A proline sits in a short helical stretch on the surface of the target, flanked by a glycine and a leucine, with a phenylalanine-bearing loop nearby. The target is a CENP-V/GFA domain-containing protein from Gammaproteobacteria, possibly just one domain of it, and the binder is a 115-residue nanobody.

Target sequence: MATYTASCMCESVSVEVEGDPVGMGICHCKVCRAWSASPVNGFALWPRDKMTIAKGEDQIESYTSSEDNQRAWCKQCGGHLYHIAGPLGMVDVYPSLIEDLEFKPGLHVNYENTIMPMKDGLPKFKDFPSDFGGSGETLPE

Starting nanobody: QVQLQESGGGLVQAGGSLRLSCAASGSVSDKRVMTWYRQAPGKQREWVATMLANGKVLYASSVEGRFTLSRDNAKNTVYLQMNSLKPEDTAVYYCNLFQVSGSYWGQGTQVTVSS

Modelled complex:
């Protein structure tokens, strides 16, 4: 059983996640792009209570959007840390912050909103897999 | 277009049990995700348990081993069996249903655990 650590750029905040992620992927949705200021958002999901704040809880600010989705960052450097996907009971601790976690995405979600098509052979879900409440429909690469 | 009706709340002594129900009606997808939350007065809403569309259940560690989430697909209903209740379990319990058409909330059912 592994424990992974993610830290913001200034290292004032660190979070830990216990165990391997239930899944890794690439999100193309407009909200993730606006949040990250990036053409895509790499994610790794754990059950919500597998994440703990290891350092700097008083330095964390957050924003809750619709449907109980909370995104958190360090108020000192602005570094983004995690996204609580409340309706799914999951948390995305951004894998780009976790040096000892190999990022091996298995799928793309919200591909209908892509601005950077990727021909990597992975499934391209229009929204998301049916197990997670999505339609399960895939799109061409 | 989806309505949720929670039931089964009430007053119970510490160590007791309650069974909450959340019945969904309307345009309910078989690919739905159903989640229980709770909110105590003056506190933030707390995630309790989630049943994914394939039937897999995830529990918050504060309730794991004491609460069991199950479902009856014929009735579009999930059940939260709450055993070994503690005063800190006192809250309004809310059911959420998530599917492609949106996220839907019930109105909540009160659970009060006396010491």
């Amino acid at each position: 059983m592994a424990t992974y650590t993610a830290s913001c750029m200034c290292e004032s905040v660190s979070v830990e996640v216990e165990g391997d992620p239930v899944g890794m992927g690439i999100c193309h949705c407009k909200v993730c792009r606006a949040w990250s200021a990036s053409p895509v958002n790499g994610f790794a999901l754990w059950p919500r209570d597998k994440m703990t704040i290891a350092k700097g809880e008083d330095q964390i600010e957050s924003y809750t959007s619709s449907e109980d989705n909370q995104r958190a960052w360090c108020k000192q450097c602005g570094g983004h840390l995690y996204h609580i996907a409340g309706p799914l009971g999951m948390v995305d601790v951004y894998p780009s912050l976790i040096e000892d976690l190999e990022f091996k995405p298995g799928l793309h979600v919200n591909y209908e909103n892509t601005i950077m098509p990727m021909k990597d052979g992975l499934p391209k879900f229009k929204d998301f897999p049916s197990d997670f409440g999505g339609s399960g429909e895939t799109l061409p690469e | 277009q989806v309505q949720l009706q929670e039931s089964g709340g009430g007053l119970v002594q510490a160590g007791g049990s309650l069974r909450l129900s959340c019945a969904a009606s309307g345009s309910v997808s078989d690919k739905r995700v159903m989640t229980w939350y709770r909110q105590a007065p003056g506190k933030q809403r707390e995630w309790v348990a989630t049943m994914l569309a394939n039937g897999k259940v995830l529990y918050a560690s504060s309730v794991e081993g004491r609460f069991t989430l199950s479902r009856d697909n014929a009735k579009n209903t999930v059940y939260l069996q709450m055993n070994s209740l503690k005063p800190e379990d006192t809250a309004v319990y809310y059911c959420n249903l998530f599917q492609v058409s949106g996220s839907y909330w019930g109105q909540g059912t009160q659970v009060t655990v006396s010491s």

Every structure and outcome here is computed, not measured. Residues are numbered sequentially along each chain, without an antibody numbering scheme. All mutations are in the nanobody, and each variant is compared with the working design, the best one so far.

What happens with V33->Y in CDR1?

Result: The variant comes out far behind in the prediction. V33 rests against the target's L88 and F132, while the tyrosine version has no reliable modelled pose. The space between those hydrophobic residues may be too tight for a ring.

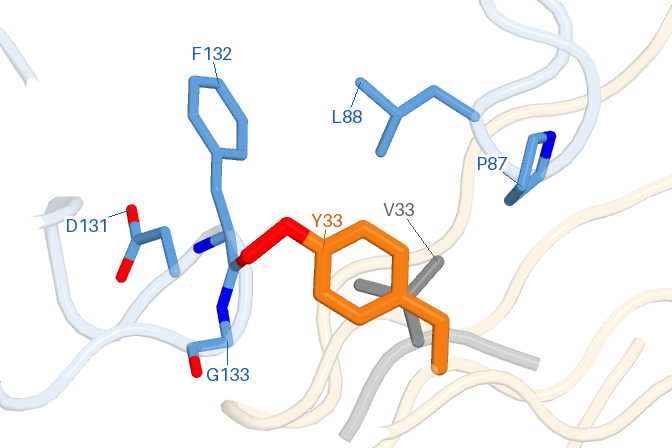
V33->Y near target P87, L88 and F132, with the old side chain in gray, the new one in orange and target residues in blue. The close-ups each come from a single predicted structure, whose polar contacts are dashed; the discussion ignores those that don't recur across predictions.

How does T35->D, also in CDR1, fare?

Result: The prediction puts it behind. T35 hydrogen-bonds to the backbone of target P87, and with aspartate the binder cannot be placed with confidence. Threonine's hydroxyl can donate a hydrogen bond to a backbone carbonyl, which a charged aspartate cannot, and that may be the difference.

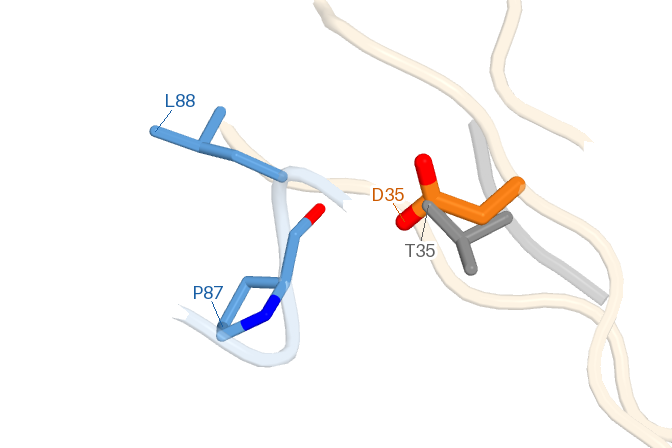
T35->D beside target P87 and L88.

What does F98->L do in CDR3?

Result: It comes out far ahead in the prediction and becomes the working design. Phenylalanine lies against target P87, L88 and F128. Leucine gives up F128 but keeps P87 and L88, and the binder's N96 and S103 now reach P87 too. The smaller side chain plausibly lets its neighbors settle around the proline.

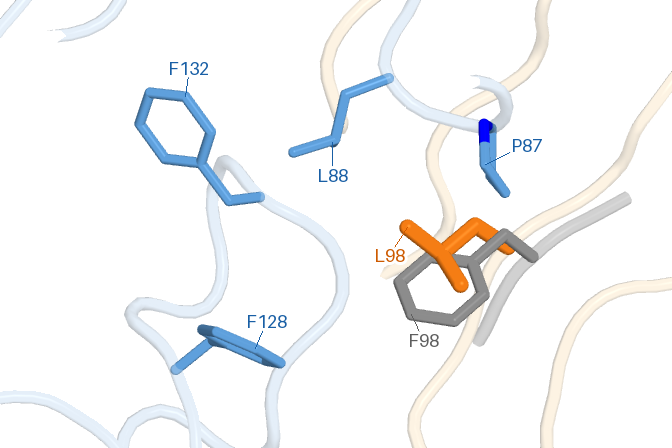
F98->L with target P87, L88, F128 and F132.

What about V33->H?

Result: Histidine lands far behind in the prediction. No dependable pose emerges to replace valine's packing on target L88 and F132. Histidine and tyrosine are both larger and more polar than valine, so this position seems to suit a compact hydrophobic residue.

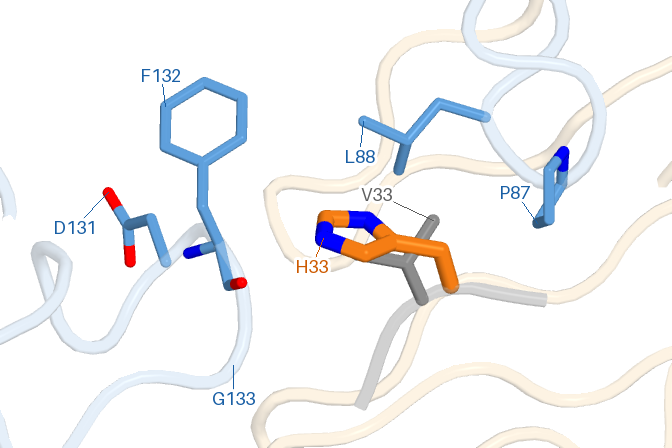
V33->H near target L88, D131 and F132.

Where does L52->V, in CDR2, leave the design?

Result: Far behind, according to the prediction. L52 leans on target F132, and the valine variant's placement is uncertain. Valine is still hydrophobic, but it may be too short to reach the ring.

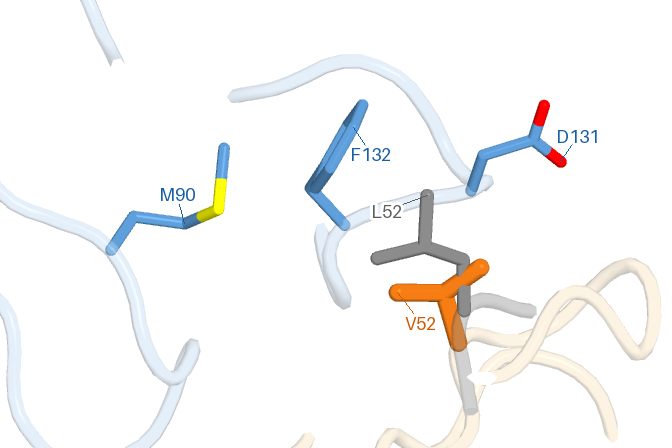
L52->V with target M90, D131 and F132.

How does L98->Y compare?

Result: This variant finishes far behind in the prediction. Tyrosine still meets target P87 and L88, and the binder's L58 picks up target M90, but S103 loses its contact with P87. As with the original phenylalanine, an aromatic ring may crowd the packing around the proline.

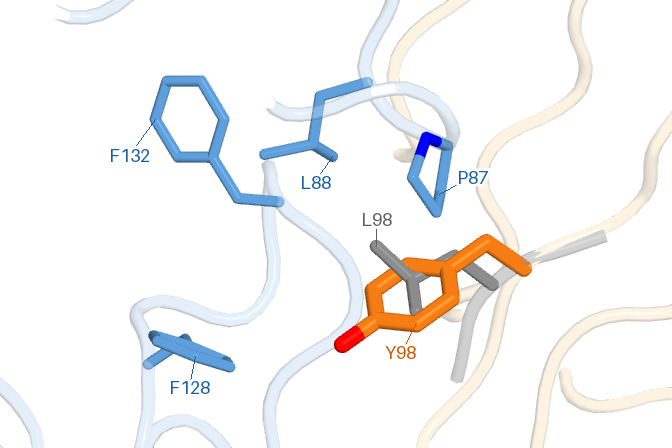
L98->Y among target P87, L88, F128 and F132.

What follows from A53->N in CDR2?

Result: The prediction places it ahead, and it joins L98 in the working design. Alanine touches target D131 and shares a backbone-to-backbone hydrogen bond with it. Asparagine keeps both, packs against target S130 and hydrogen-bonds to that residue's backbone. The binder's K31 loses its bond to the backbone of target S135, but the amide's added hold on this polar loop appears to outweigh that.

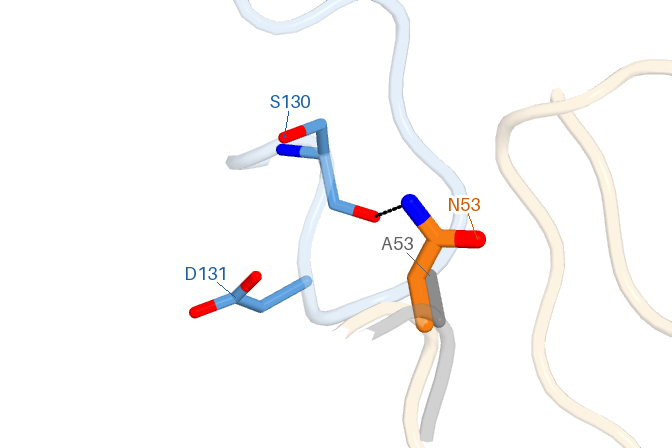
A53->N beside target S130 and D131.

And L52->R?

Result: Arginine falls far behind in the prediction. Leucine's contact with target F132 gives way to a complex too uncertain to interpret. With both a shorter and a longer, charged residue trailing, leucine's combination of reach and hydrophobicity looks well matched to this spot.

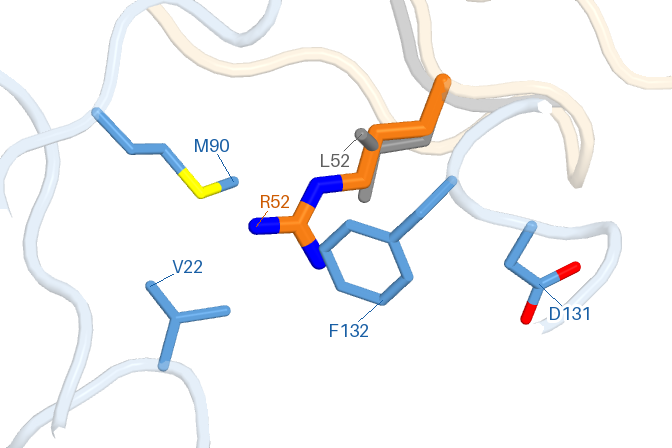
L52->R, laid onto the earlier design's pose, with target V22, M90, D131 and F132.

What is the effect of T35->L?

Result: The variant trails by a wide margin in the prediction. Leucine packs on target P87 and L88 but cannot make threonine's hydrogen bond. Elsewhere, L58 gains target M90, while W47 loses target D49, N96 loses P87, and T50 loses its hydrogen bond to the backbone of L88. Together with the aspartate result, this suggests that a small hydrogen-bond donor is worth more here than extra packing.

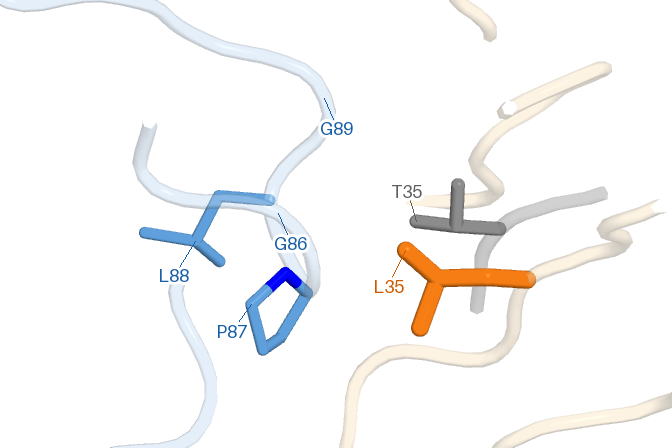
T35->L alongside target G86, P87, L88 and G89.

How does K31->L play out in CDR1?

Result: It ends up far behind in the prediction. Lysine and leucine both lie against target S130 and S135, so the contacts do not explain the drop. Lysine's charge or flexibility may suit this serine-rich stretch better.

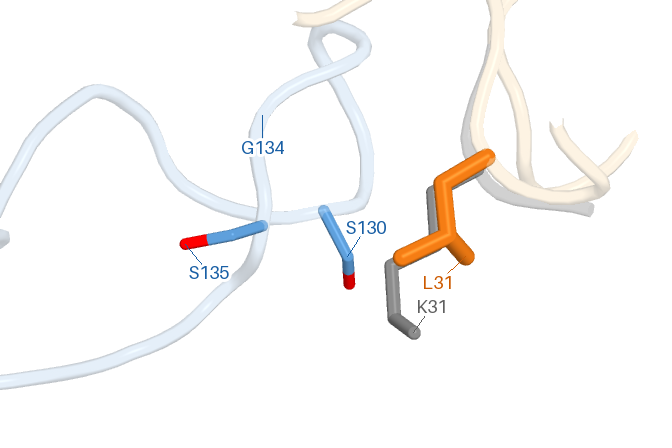
K31->L with target S130, G134 and S135.

What comes of N54->H in CDR2?

Result: Histidine comes out behind in the prediction. Like asparagine, it touches target D131 and hydrogen-bonds to it. The contacts offer no reason for the difference, and keeping a hydrogen bond evidently does not guarantee an equal outcome.

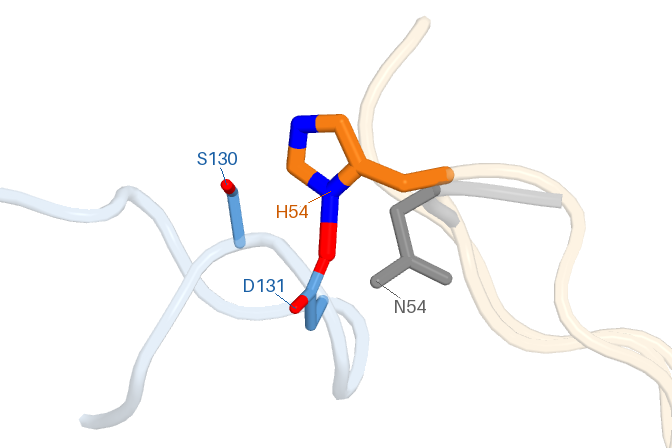
N54->H next to target S130 and D131.

How does S103->N do in CDR3?

Result: The prediction leaves it far behind. S103 packs on target P87 and hydrogen-bonds through its own backbone to target E67. Asparagine only grazes those two, and the binder's N96 loses P87 as well. The larger side chain probably disturbs a close fit at the proline.

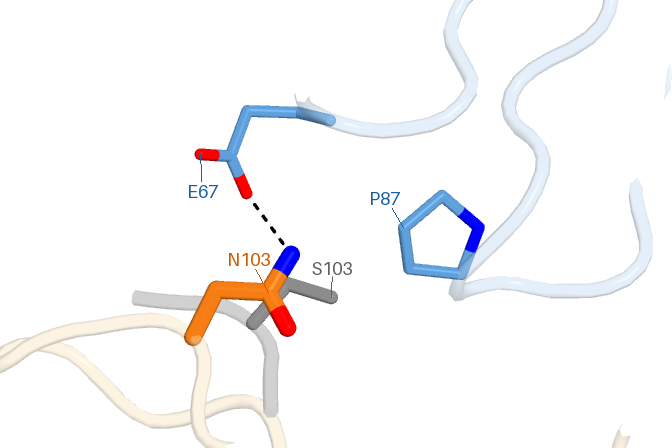
S103->N with target E67 and P87.

What about K31->V?

Result: Valine, too, sits far behind in the prediction. It keeps target S130 but trades S135 for G133. Farther off, the binder's S103 loses its bond to target E67, and W105 loses target D68. Both hydrophobic replacements trail lysine, which hints at a preference for a long, polar side chain.

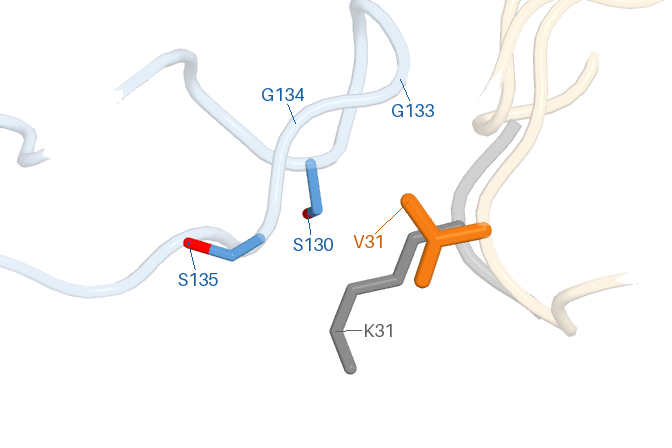
K31->V near target S130, G133, G134 and S135.

What does the isomer swap L98->I bring?

Result: The variant comes out far behind in the prediction. Isoleucine holds target P87 but lets go of L88. The binder's T50 and L58 gain packing on target L88 and M90 respectively, while W47 loses target P47 and D49, and N96 loses P87. The two side chains are the same size, so shape is the likely cause: isoleucine branches closer to the backbone.

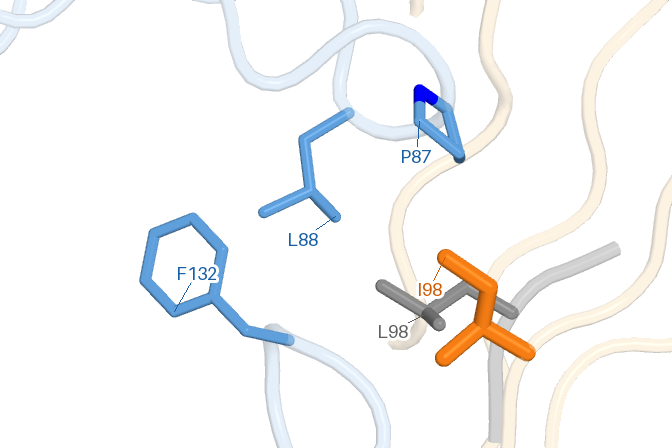
L98->I with target P87, L88 and F132.

How does L58->Y fare in CDR2?

Result: Tyrosine moves ahead in the prediction and is carried into the working design. L58 only brushes target M90, whereas Y58 packs against V22, P47 and M90, and the binder's T50 adds packing on target L88. The broad ring seems to cover a hydrophobic patch that leucine leaves largely unused.

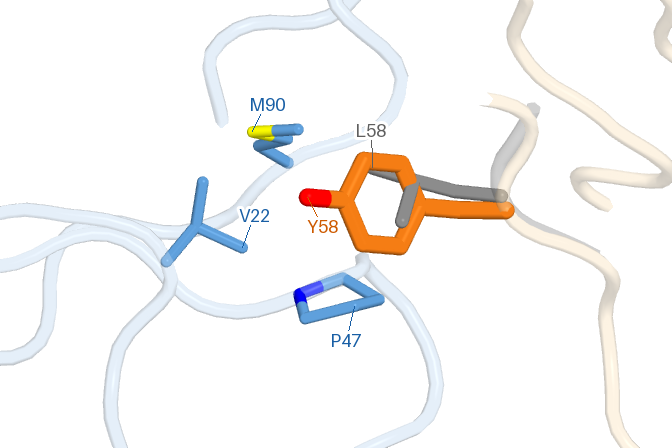
L58->Y with target V22, P47 and M90.

The best design overall carries A53->N/L58->Y/F98->L. It comes out far ahead of the starting nanobody in the prediction, and its interface is modelled with confidence.

Final nanobody: QVQLQESGGGLVQAGGSLRLSCAASGSVSDKRVMTWYRQAPGKQREWVATMLNNGKVYYASSVEGRFTLSRDNAKNTVYLQMNSLKPEDTAVYYCNLLQVSGSYWGQGTQVTVSS

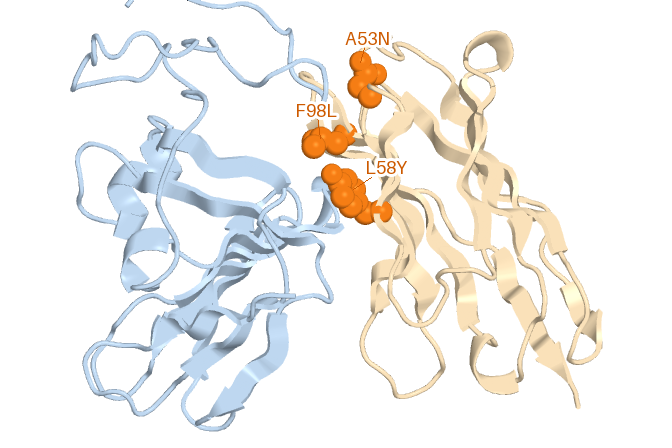
The whole final complex, with the target in pale blue, the binder in pale orange and the side chains that differ from the start as orange spheres.

So what does this target want from a binder? The predictions favor a close fit around its G86, P87 and L88. On the binder, that means leucine at 98, threonine at 35 to bond with the backbone, and a small serine at 103. Y37, T50 and N96 also contact this stretch, though they were never varied. Target F132 is best met by compact V33 and by L52, while the V22, P47 and M90 patch has room for a tyrosine at 58.

Along the target's loop from S130 to S135, the predictions favor polar partners: lysine at 31 and asparagines at 53 and 54. The binder's V100 also bonds to this loop through its backbone. Untested framework contacts complete the modelled interface, with W47 against target P47 to D49, S61 at D49, and R45 and W105 at D68.

The predictions argue against rings at 33, 54 and 98, isoleucine at 98, valine or arginine at 52, aspartate or leucine at 35, leucine or valine at 31, and asparagine at 103. Added bulk helps at 53 and 58, where there appears to be spare target surface to reach, while around the proline the exact shape seems to matter most.